The binder covered a helical surface of an Hpt domain-containing protein from an unclassified Methylobacterium. This surface presented nonpolar leucine, valine, methionine and phenylalanine side chains, together with acidic residues, serines, a threonine, a histidine and an arginine. All structures and binding effects described here were predicted by computation, and none was measured experimentally.

Target sequence: MPDRPSSEEVSLQAVEDHPIYDSDTLAELEVMFGRSHLMDLLSRLKVEIGSRLNGSASDRATLGHDAHTLLSVSGSLGFTDLSRRCFEIERACLRGEDLAAPLHAARMAAAGAIRAITDLETQG

The binder was a nanobody (VHH) of 120 residues, with this starting sequence: QVQLQESGGGLVQAGGSLRLSCAASGSIKSINAKGWYRQAPGKEREFVAGIMNSHTILYADSVKGRFTISRDNDTVYLQMNSLKPEDTAVYYCAALKLGRRWGFDINQYWGQGTQVTVSS

Here is the predicted structure of the unmutated complex.
Amino acid sequence: MPDRPSSEEVSLQAVEDHPIYDSDTLAELEVMFGRSHLMDLLSRLKVEIGSRLNGSASDRATLGHDAHTLLSVSGSLGFTDLSRRCFEIERACLRGEDLAAPLHAARMAAAGAIRAITDLETQG
Amino acid sequence: QVQLQESGGGLVQAGGSLRLSCAASGSIKSINAKGWYRQAPGKEREFVAGIMNSHTILYADSVKGRFTISRDNDTVYLQMNSLKPEDTAVYYCAALKLGRRWGFDINQYWGQGTQVTVSS
């Protein structure tokens, strides 16, 4: 039986960590850098979300570049859902595809990431 | 399996400079972060500087402004300026692979260390 509480989608056999972030990645980063530096990295991710995703992009090239950067930063911290959604934005920008759906999905993932980071910051 | 090899350590007078290098080989595609640590005699190993795949850089407060970490492909460097006797230590390169393992599996890899001695 999974021992982790679920969101609406998480089944009884869900992974131990919430799909918003990979807890193993954060644990290894904490061992390597210490908690203080890990919290700094997470705080920087919140800033990157605000500046690159929740602001106004002036064109597709700028949005695509910002999405690529956010993909890399979020992925390296184990925020794989946000990273994947940023990949989808970058791809849509490069292919000239509609941005409404990928932007919405990325902003939902970003809101989840910000809540998770806030929770992580208050618990330790 | 990642091999890390440090070089560039030595004896230097206070105020001097050294540049450490750490070459990585083996299964390096999944390395997420690299860093430098140091251990003085009788002390615990402490973090010095780190660099993420995303190019985010971290420094310990004690070296900020004096040390610079950088990378070139699979090699990470530590430029150490304005060295002080308290910087005397064995410096270790470390790498973190992205992992999904629990328990005794090692996701961190360490070099053999290179001695830095700063004389007054």

Residues were numbered sequentially along each chain rather than by an antibody scheme. Each variant was made from, and compared with, the best design up to that point, termed the parent. The first parent was the starting design, which could not be placed on the target with confidence.

## Variant 1: D105P

Following D105P in CDR3, predicted affinity for the target remained about that of the parent. The new proline made no consistent contact with the target, and the uncertain placement of the parent left the role of its Asp105 unknown. Removing a charge and restricting the backbone here brought no evident benefit, so the starting design was retained.

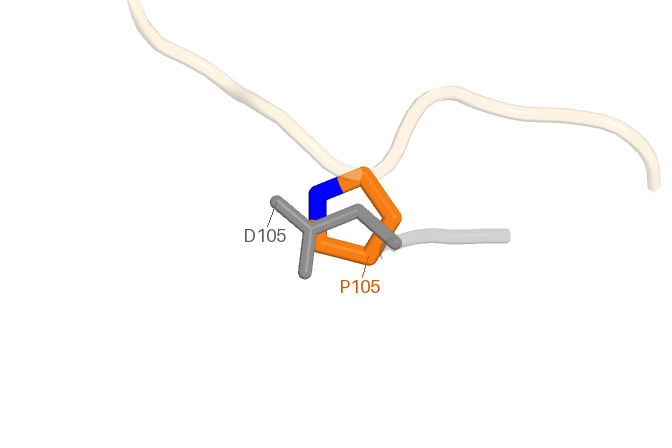
The D105P site, with no target residue near enough to draw; close-ups show the old side chain in gray, the new one in orange and any target residues in blue. Throughout, dashed lines are the polar contacts of just the one model drawn; the text goes by what most predictions agree on, which may be fewer bonds.

## Variant 2: I57T

The binder with I57T in CDR2 was predicted to be a stronger hit than the parent. It now adopted a defined pose, in which the backbone of Thr57 formed a hydrogen bond to target Arg44. Because this bond did not involve the threonine side chain, the benefit may have been indirect, with the smaller, more polar residue favoring a suitable local conformation. I57T was carried forward.

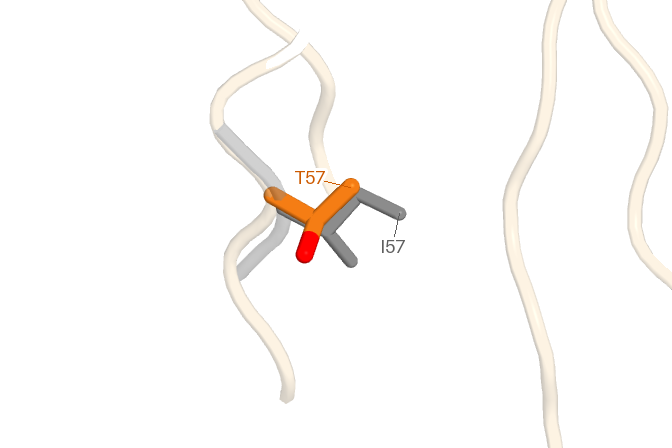
The I57T site, with no target residue close enough to be drawn.

## Variant 3: Y59R/L98F

For Y59R/L98F, the prediction was worse binding. In the parent, Tyr59 in CDR2 grazed target His37 and Leu98 in CDR3 rested against target Thr25, whereas the variant had no reliable pose. A positive charge near the histidine or a bulkier ring near the threonine could have been responsible, but the two effects could not be separated. Neither change was kept.

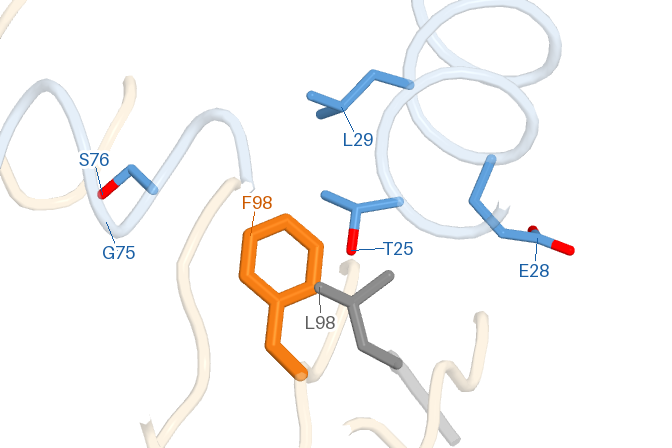
The L98F change with target Thr25, Glu28, Leu29, Gly75 and Ser76.

## Variant 4: G35L/L98I

G35L/L98I rendered the modelled binder less sticky toward the target. Binder Gly35 in CDR1 had lain at the edge of contact with target Met32, and binder Leu98 against target Thr25, but the variant could not be positioned with confidence. Leucine may have needed more room than the glycine site offered, or isoleucine, which branches nearer the backbone, may have fitted position 98 poorly. The parent was retained.

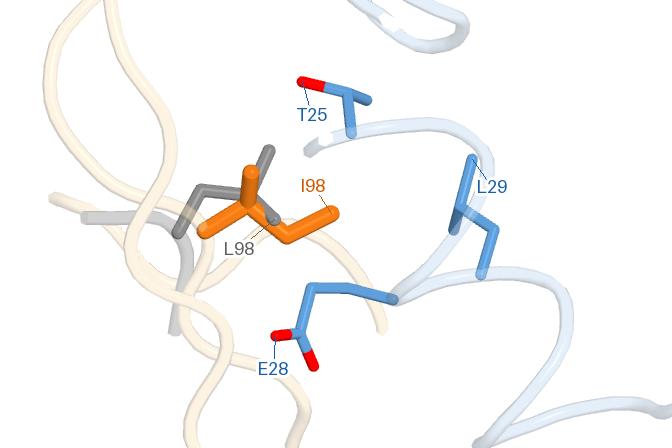
The L98I change, with the variant superimposed on the parent's pose beside target Thr25, Glu28 and Leu29.

## Variant 5: L58E

Predicted affinity fell sharply relative to the parent following L58E. Leu58 in CDR2 had been seated against target Phe33, His37 and Leu41, and with glutamate in its place no dependable pose emerged. Burying a carboxylate against this largely nonpolar patch would strip it of water with little compensation, which probably explained the loss. The change was discarded.

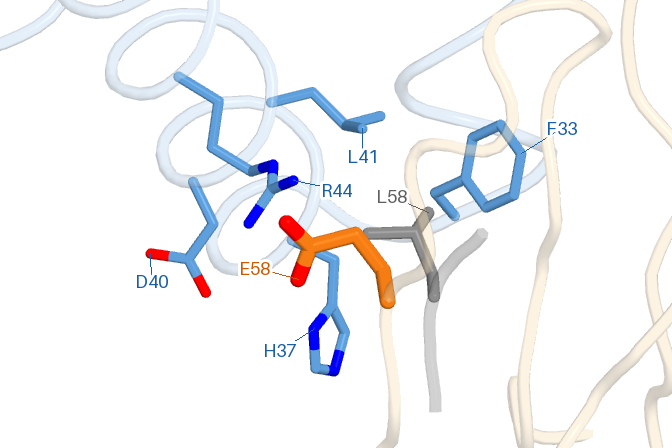
The L58E change with target Phe33, His37, Asp40, Leu41 and Arg44.

## Variant 6: A33S

With A33S in CDR1, the binder was a far weaker predicted hit than the parent. Binder Ala33 had nestled against target Met32 and Phe33, whereas the serine variant lacked a defined placement. Serine adds only a hydroxyl group, so the size of the effect suggested that this nonpolar contact tolerated little added polarity or volume. Alanine was kept.

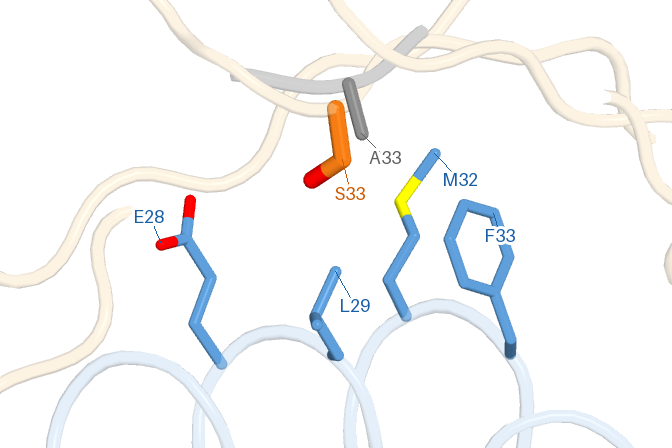
The A33S change with target Glu28, Leu29, Met32 and Phe33.

## Variant 7: L58N

The computed verdict on L58N was far worse binding. The packing of binder Leu58 against target Phe33, His37 and Leu41 gave way to an uncertain pose. Asparagine is uncharged and close to leucine in size, so charge alone was unlikely to account for the earlier glutamate result. Both outcomes pointed to a need for nonpolar surface here, and the parent stood.

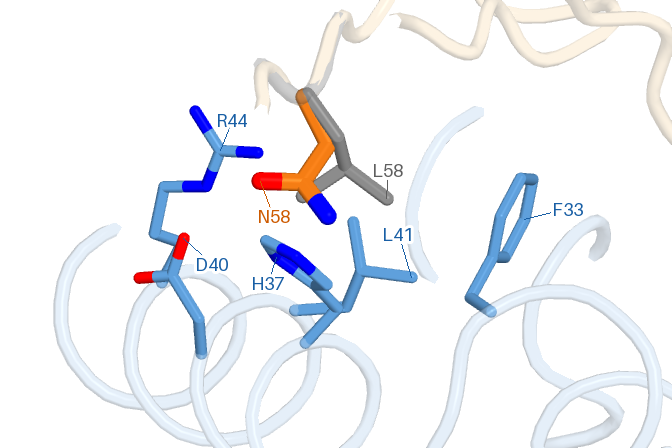
The L58N change, overlaid on the parent's pose with target Phe33, His37, Asp40, Leu41 and Arg44.

## Variant 8: A33L

In the prediction, A33L made the binder far less sticky toward the target. Where binder Ala33 had fitted against target Met32 and Phe33, leucine yielded no trustworthy arrangement of the complex. Nonpolar character was evidently insufficient, and the larger side chain probably crowded a space suited to a methyl group. The change was not adopted.

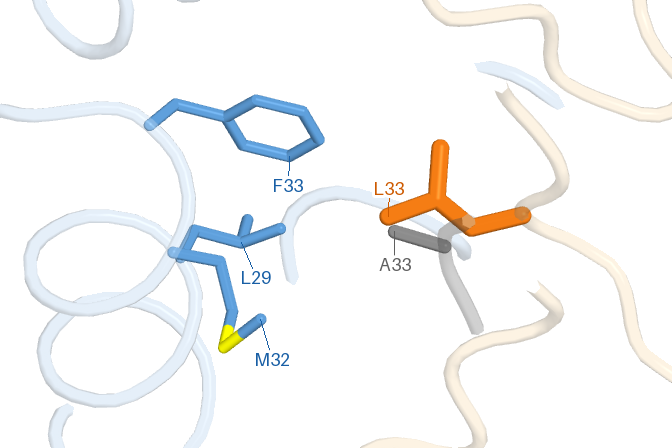
The A33L change with target Leu29, Met32 and Phe33.

## Variant 9: K34R

Following K34R in CDR1, predicted affinity rose greatly over that of the parent. The old lysine and the new arginine both made only marginal contact with target Met32 and Phe33, so the contacts did not explain the gain. Arginine keeps the positive charge but offers a broader, planar group with more hydrogen-bond donors, which may have steadied the binder's own loops. K34R joined I57T in the new parent.

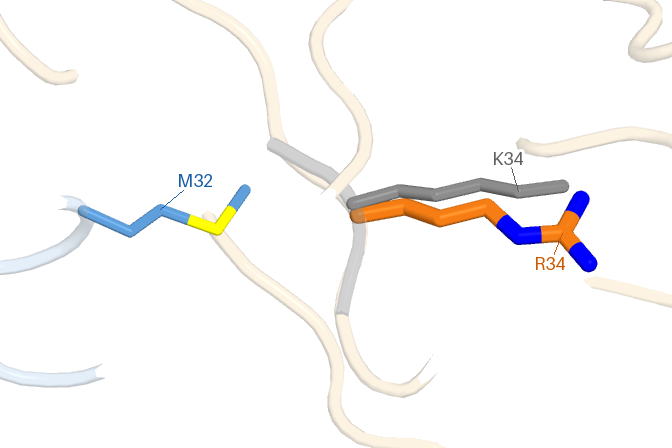
The K34R change with target Met32.

## Variant 10: T57Y/L58H

The binder carrying T57Y/L58H was predicted to be a much weaker hit than the parent. Binder Thr57 had supplied the backbone hydrogen bond to target Arg44, and binder Leu58 the packing against target Phe33, His37 and Leu41. No secure pose remained after their replacement. A polar histidine at position 58 fitted the pattern of earlier losses there, although the bulky tyrosine could also have contributed. Both changes were dropped.

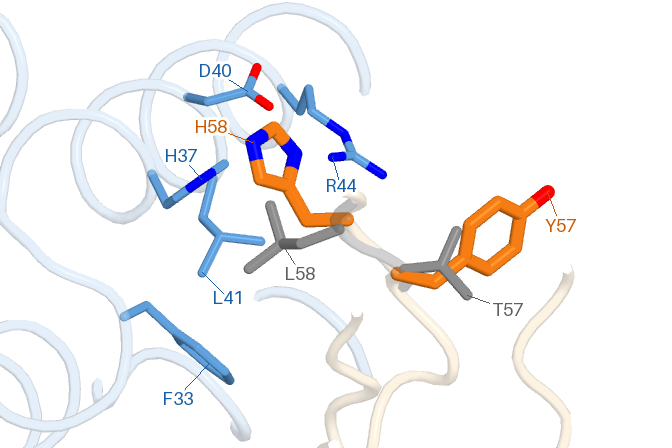
The T57Y/L58H changes, superimposed on the parent's pose with target Phe33, His37, Asp40, Leu41 and Arg44.

## Variant 11: L58F/L96I

For L58F/L96I, computed binding was far worse. In the parent, Leu58 met target Phe33, His37 and Leu41, while Leu96 in CDR3 lay against target Glu28, Leu29 and Met32. The variant could not be placed reliably even though both replacements were hydrophobic. Size or shape therefore appeared to matter at one or both sites, and the parent was kept.

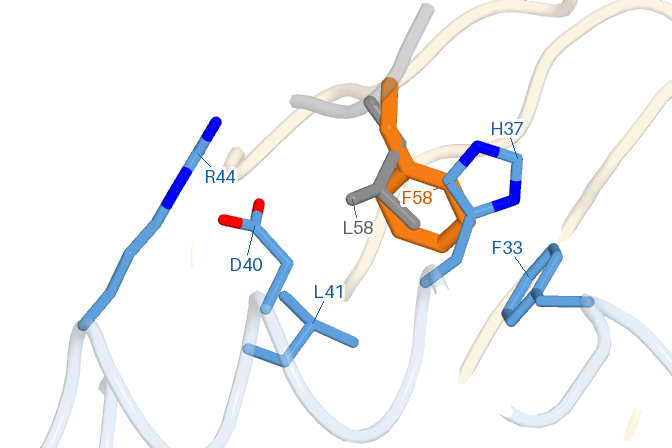
The L58F change with target Phe33, His37, Asp40, Leu41 and Arg44.

## Variant 12: M52L

M52L in CDR2 left the modelled binder about as sticky toward the target as before. Binder Met52 had contacted target Leu29, Phe33, Leu41 and Ser76. Leucine preserved these contacts except that with Leu29, and elsewhere binder Ala33 lost its packing against target Met32. A nonpolar side chain of similar volume seemed to serve adequately, but it offered no advantage and methionine was retained.

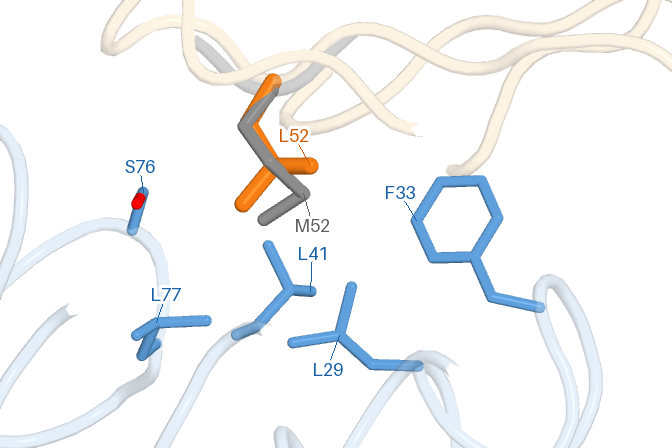
The M52L change with target Leu29, Phe33, Leu41, Ser76 and Leu77.

## Variant 13: T56A/L58V

With the parent as reference, predicted affinity increased following T56A/L58V. Binder Val58 engaged target Phe33, His37 and Leu41 as leucine had, while binder Ala56 only brushed target Leu41, against which threonine had packed. Elsewhere, binder Ala33 lost its packing against target Met32, and binder Asn107 its hydrogen bond to target Glu28.

The improvement thus came with no new contact to explain it. The smaller side chains may have let CDR2 settle more comfortably against the target, although neither change could be credited alone. Both were carried forward alongside K34R and I57T.

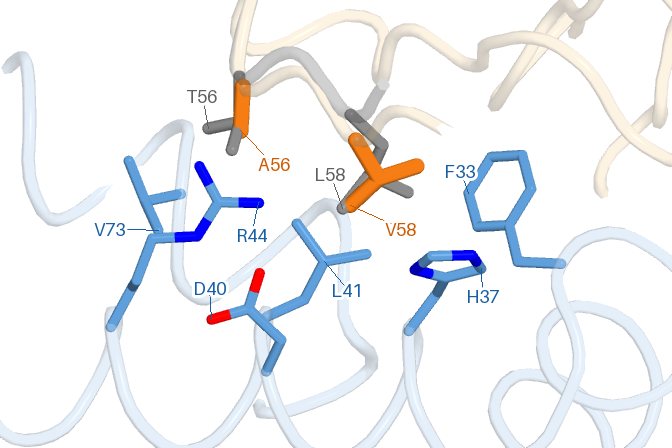
The T56A/L58V changes with target Phe33, His37, Asp40, Leu41, Arg44 and Val73.

## Variant 14: G50S/Y59F

With G50S/Y59F in CDR2, the binder was a far weaker predicted hit than the parent. Binder Gly50 and Tyr59 had made only glancing contact with target Phe33 and His37, respectively, yet the variant had no well-defined pose. Serine may have intruded where glycine left room, or the tyrosine hydroxyl may have had a structural role. The pair was rejected without the cause being resolved.

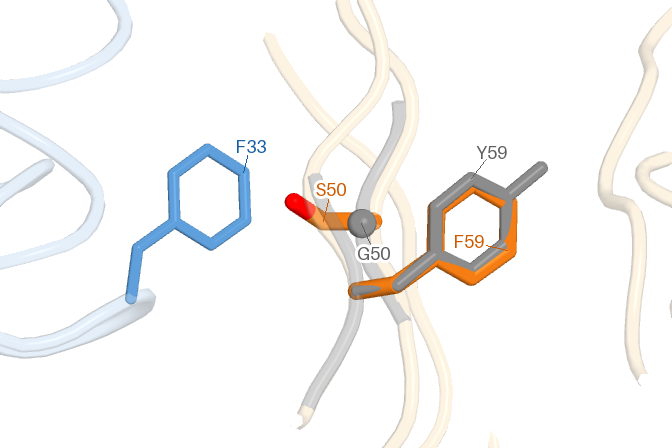
The G50S/Y59F changes, overlaid on the parent's pose with target Phe33.

## Variant 15: R34V/R101Y

The prediction for R34V/R101Y was worse binding. Binder Val34 skimmed target Met32 and Phe33 just as arginine had. In CDR3, Arg101 had lightly touched target Asp24, whereas Tyr101 made no persistent contact. The decline could have reflected a lost attraction to that aspartate, the removal of whatever advantage binder Arg34 had conferred, or both. The two arginines were retained.

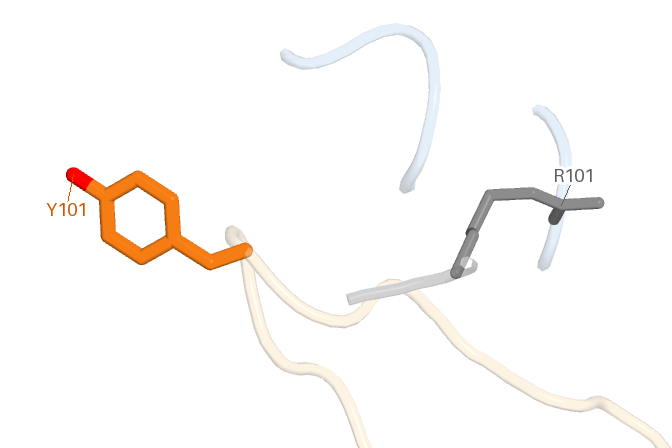
The R101Y site, with the parent superimposed on the variant's pose and no target residue near enough to draw.

## Variant 16: N107K

N107K in CDR3 made the modelled binder neither appreciably more nor less sticky. Binder Asn107 no longer bonded to target Glu28 in this parent, and lysine likewise found no lasting partner on the target. Placing a positive charge in the vicinity of an acidic residue was apparently not enough to form a salt bridge. The change was not kept.

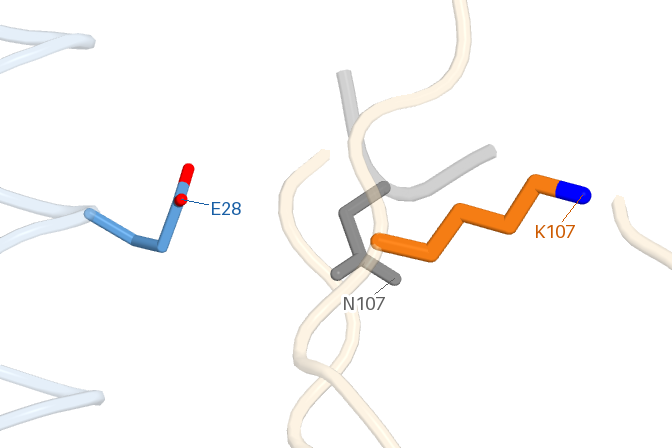
The N107K change with target Glu28.

## Variant 17: I106L

Predicted affinity was essentially maintained following I106L in CDR3. Neither isoleucine nor leucine contacted the target consistently at this position. An exchange of nonpolar isomers outside the contact surface would be expected to matter little, and the parent remained unchanged.

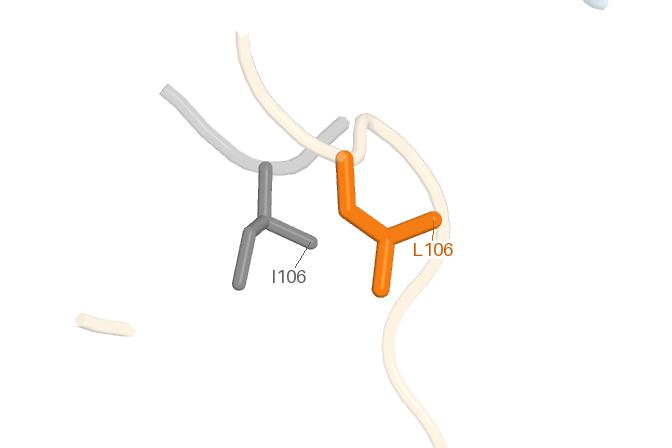
The I106L site, with no target residue close enough to be shown.

## Variant 18: A33G

The binder with A33G was predicted to be a far weaker hit than the parent. Binder Ala33 had still rested against target Phe33, and without its methyl group the pose became uncertain. Glycine may have left a gap at the interface or made CDR1 too flexible. Taken with the serine and leucine results, this suggested a narrow requirement for a small nonpolar side chain, and alanine was retained.

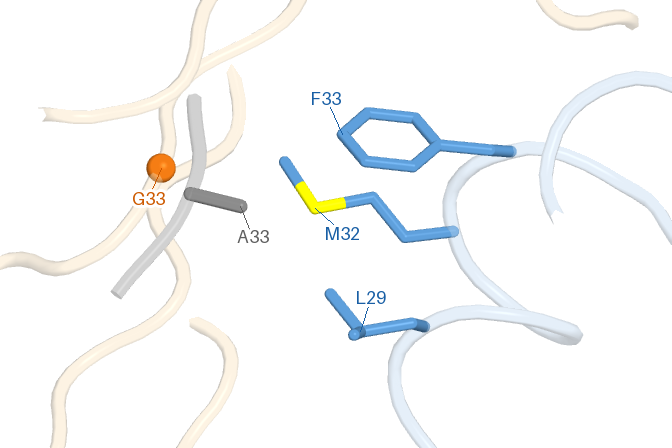
The A33G change with target Leu29, Met32 and Phe33.

## The resulting design and the preferences of the target

The best design overall was variant 13, which carried K34R/T56A/I57T/L58V and was predicted to bind far better than the starting design. Its interface was modelled with moderate confidence.

Final sequence: QVQLQESGGGLVQAGGSLRLSCAASGSIKSINARGWYRQAPGKEREFVAGIMNSHATVYADSVKGRFTISRDNDTVYLQMNSLKPEDTAVYYCAALKLGRRWGFDINQYWGQGTQVTVSS

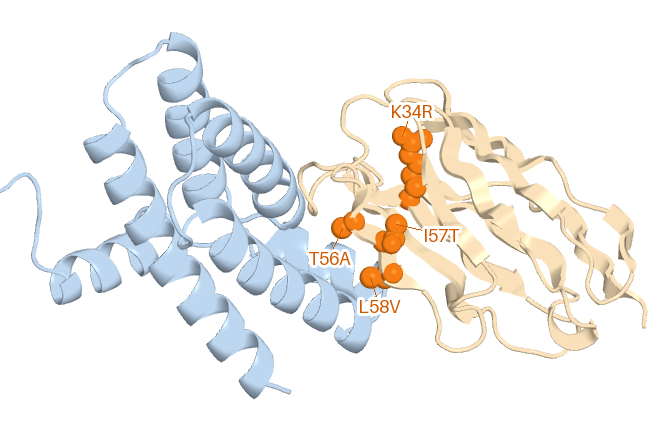
The whole final complex, with the target in pale blue, the binder in pale orange and the side chains changed by K34R/T56A/I57T/L58V as orange spheres.

The predicted interface centered on target Phe33, which was contacted by binder Ala33, Phe47, Met52 and Val58. Binder Val58 also met target His37 and Leu41, and binder Met52 reached target Leu29, Leu41 and Ser76. Around this core, binder Leu96 lay against target Glu28, Leu29 and Met32, and binder Ser54 against target Ser72 and Val73. The nanobody framework took part through Phe47, which also met target His37, and Tyr37, which packed against target Met32 and hydrogen-bonded to its backbone. Further hydrogen bonds linked binder Asn32 to the backbone of target Ser76, and the backbone of binder Thr57 to target Arg44. Binder Asn32, Tyr37, Phe47 and Ser54 were never varied, so their importance was inferred from contacts alone.

The predictions favored a binder that covered this largely nonpolar surface with compact, closely fitting side chains: alanine at position 33, methionine or leucine at 52, and an aliphatic residue at 58, best as valine paired with alanine at 56. They also favored arginine at 34 and threonine at 57, possibly for indirect reasons, and were indifferent to the changes tried at 105, 106 and 107. Changes at binder positions 35, 50, 59, 96, 98 and 101 occurred only in unfavorable pairs and warranted caution without individual blame. The choices most clearly disfavored were a polar or charged side chain at position 58 and a larger, smaller or more polar replacement for alanine at position 33.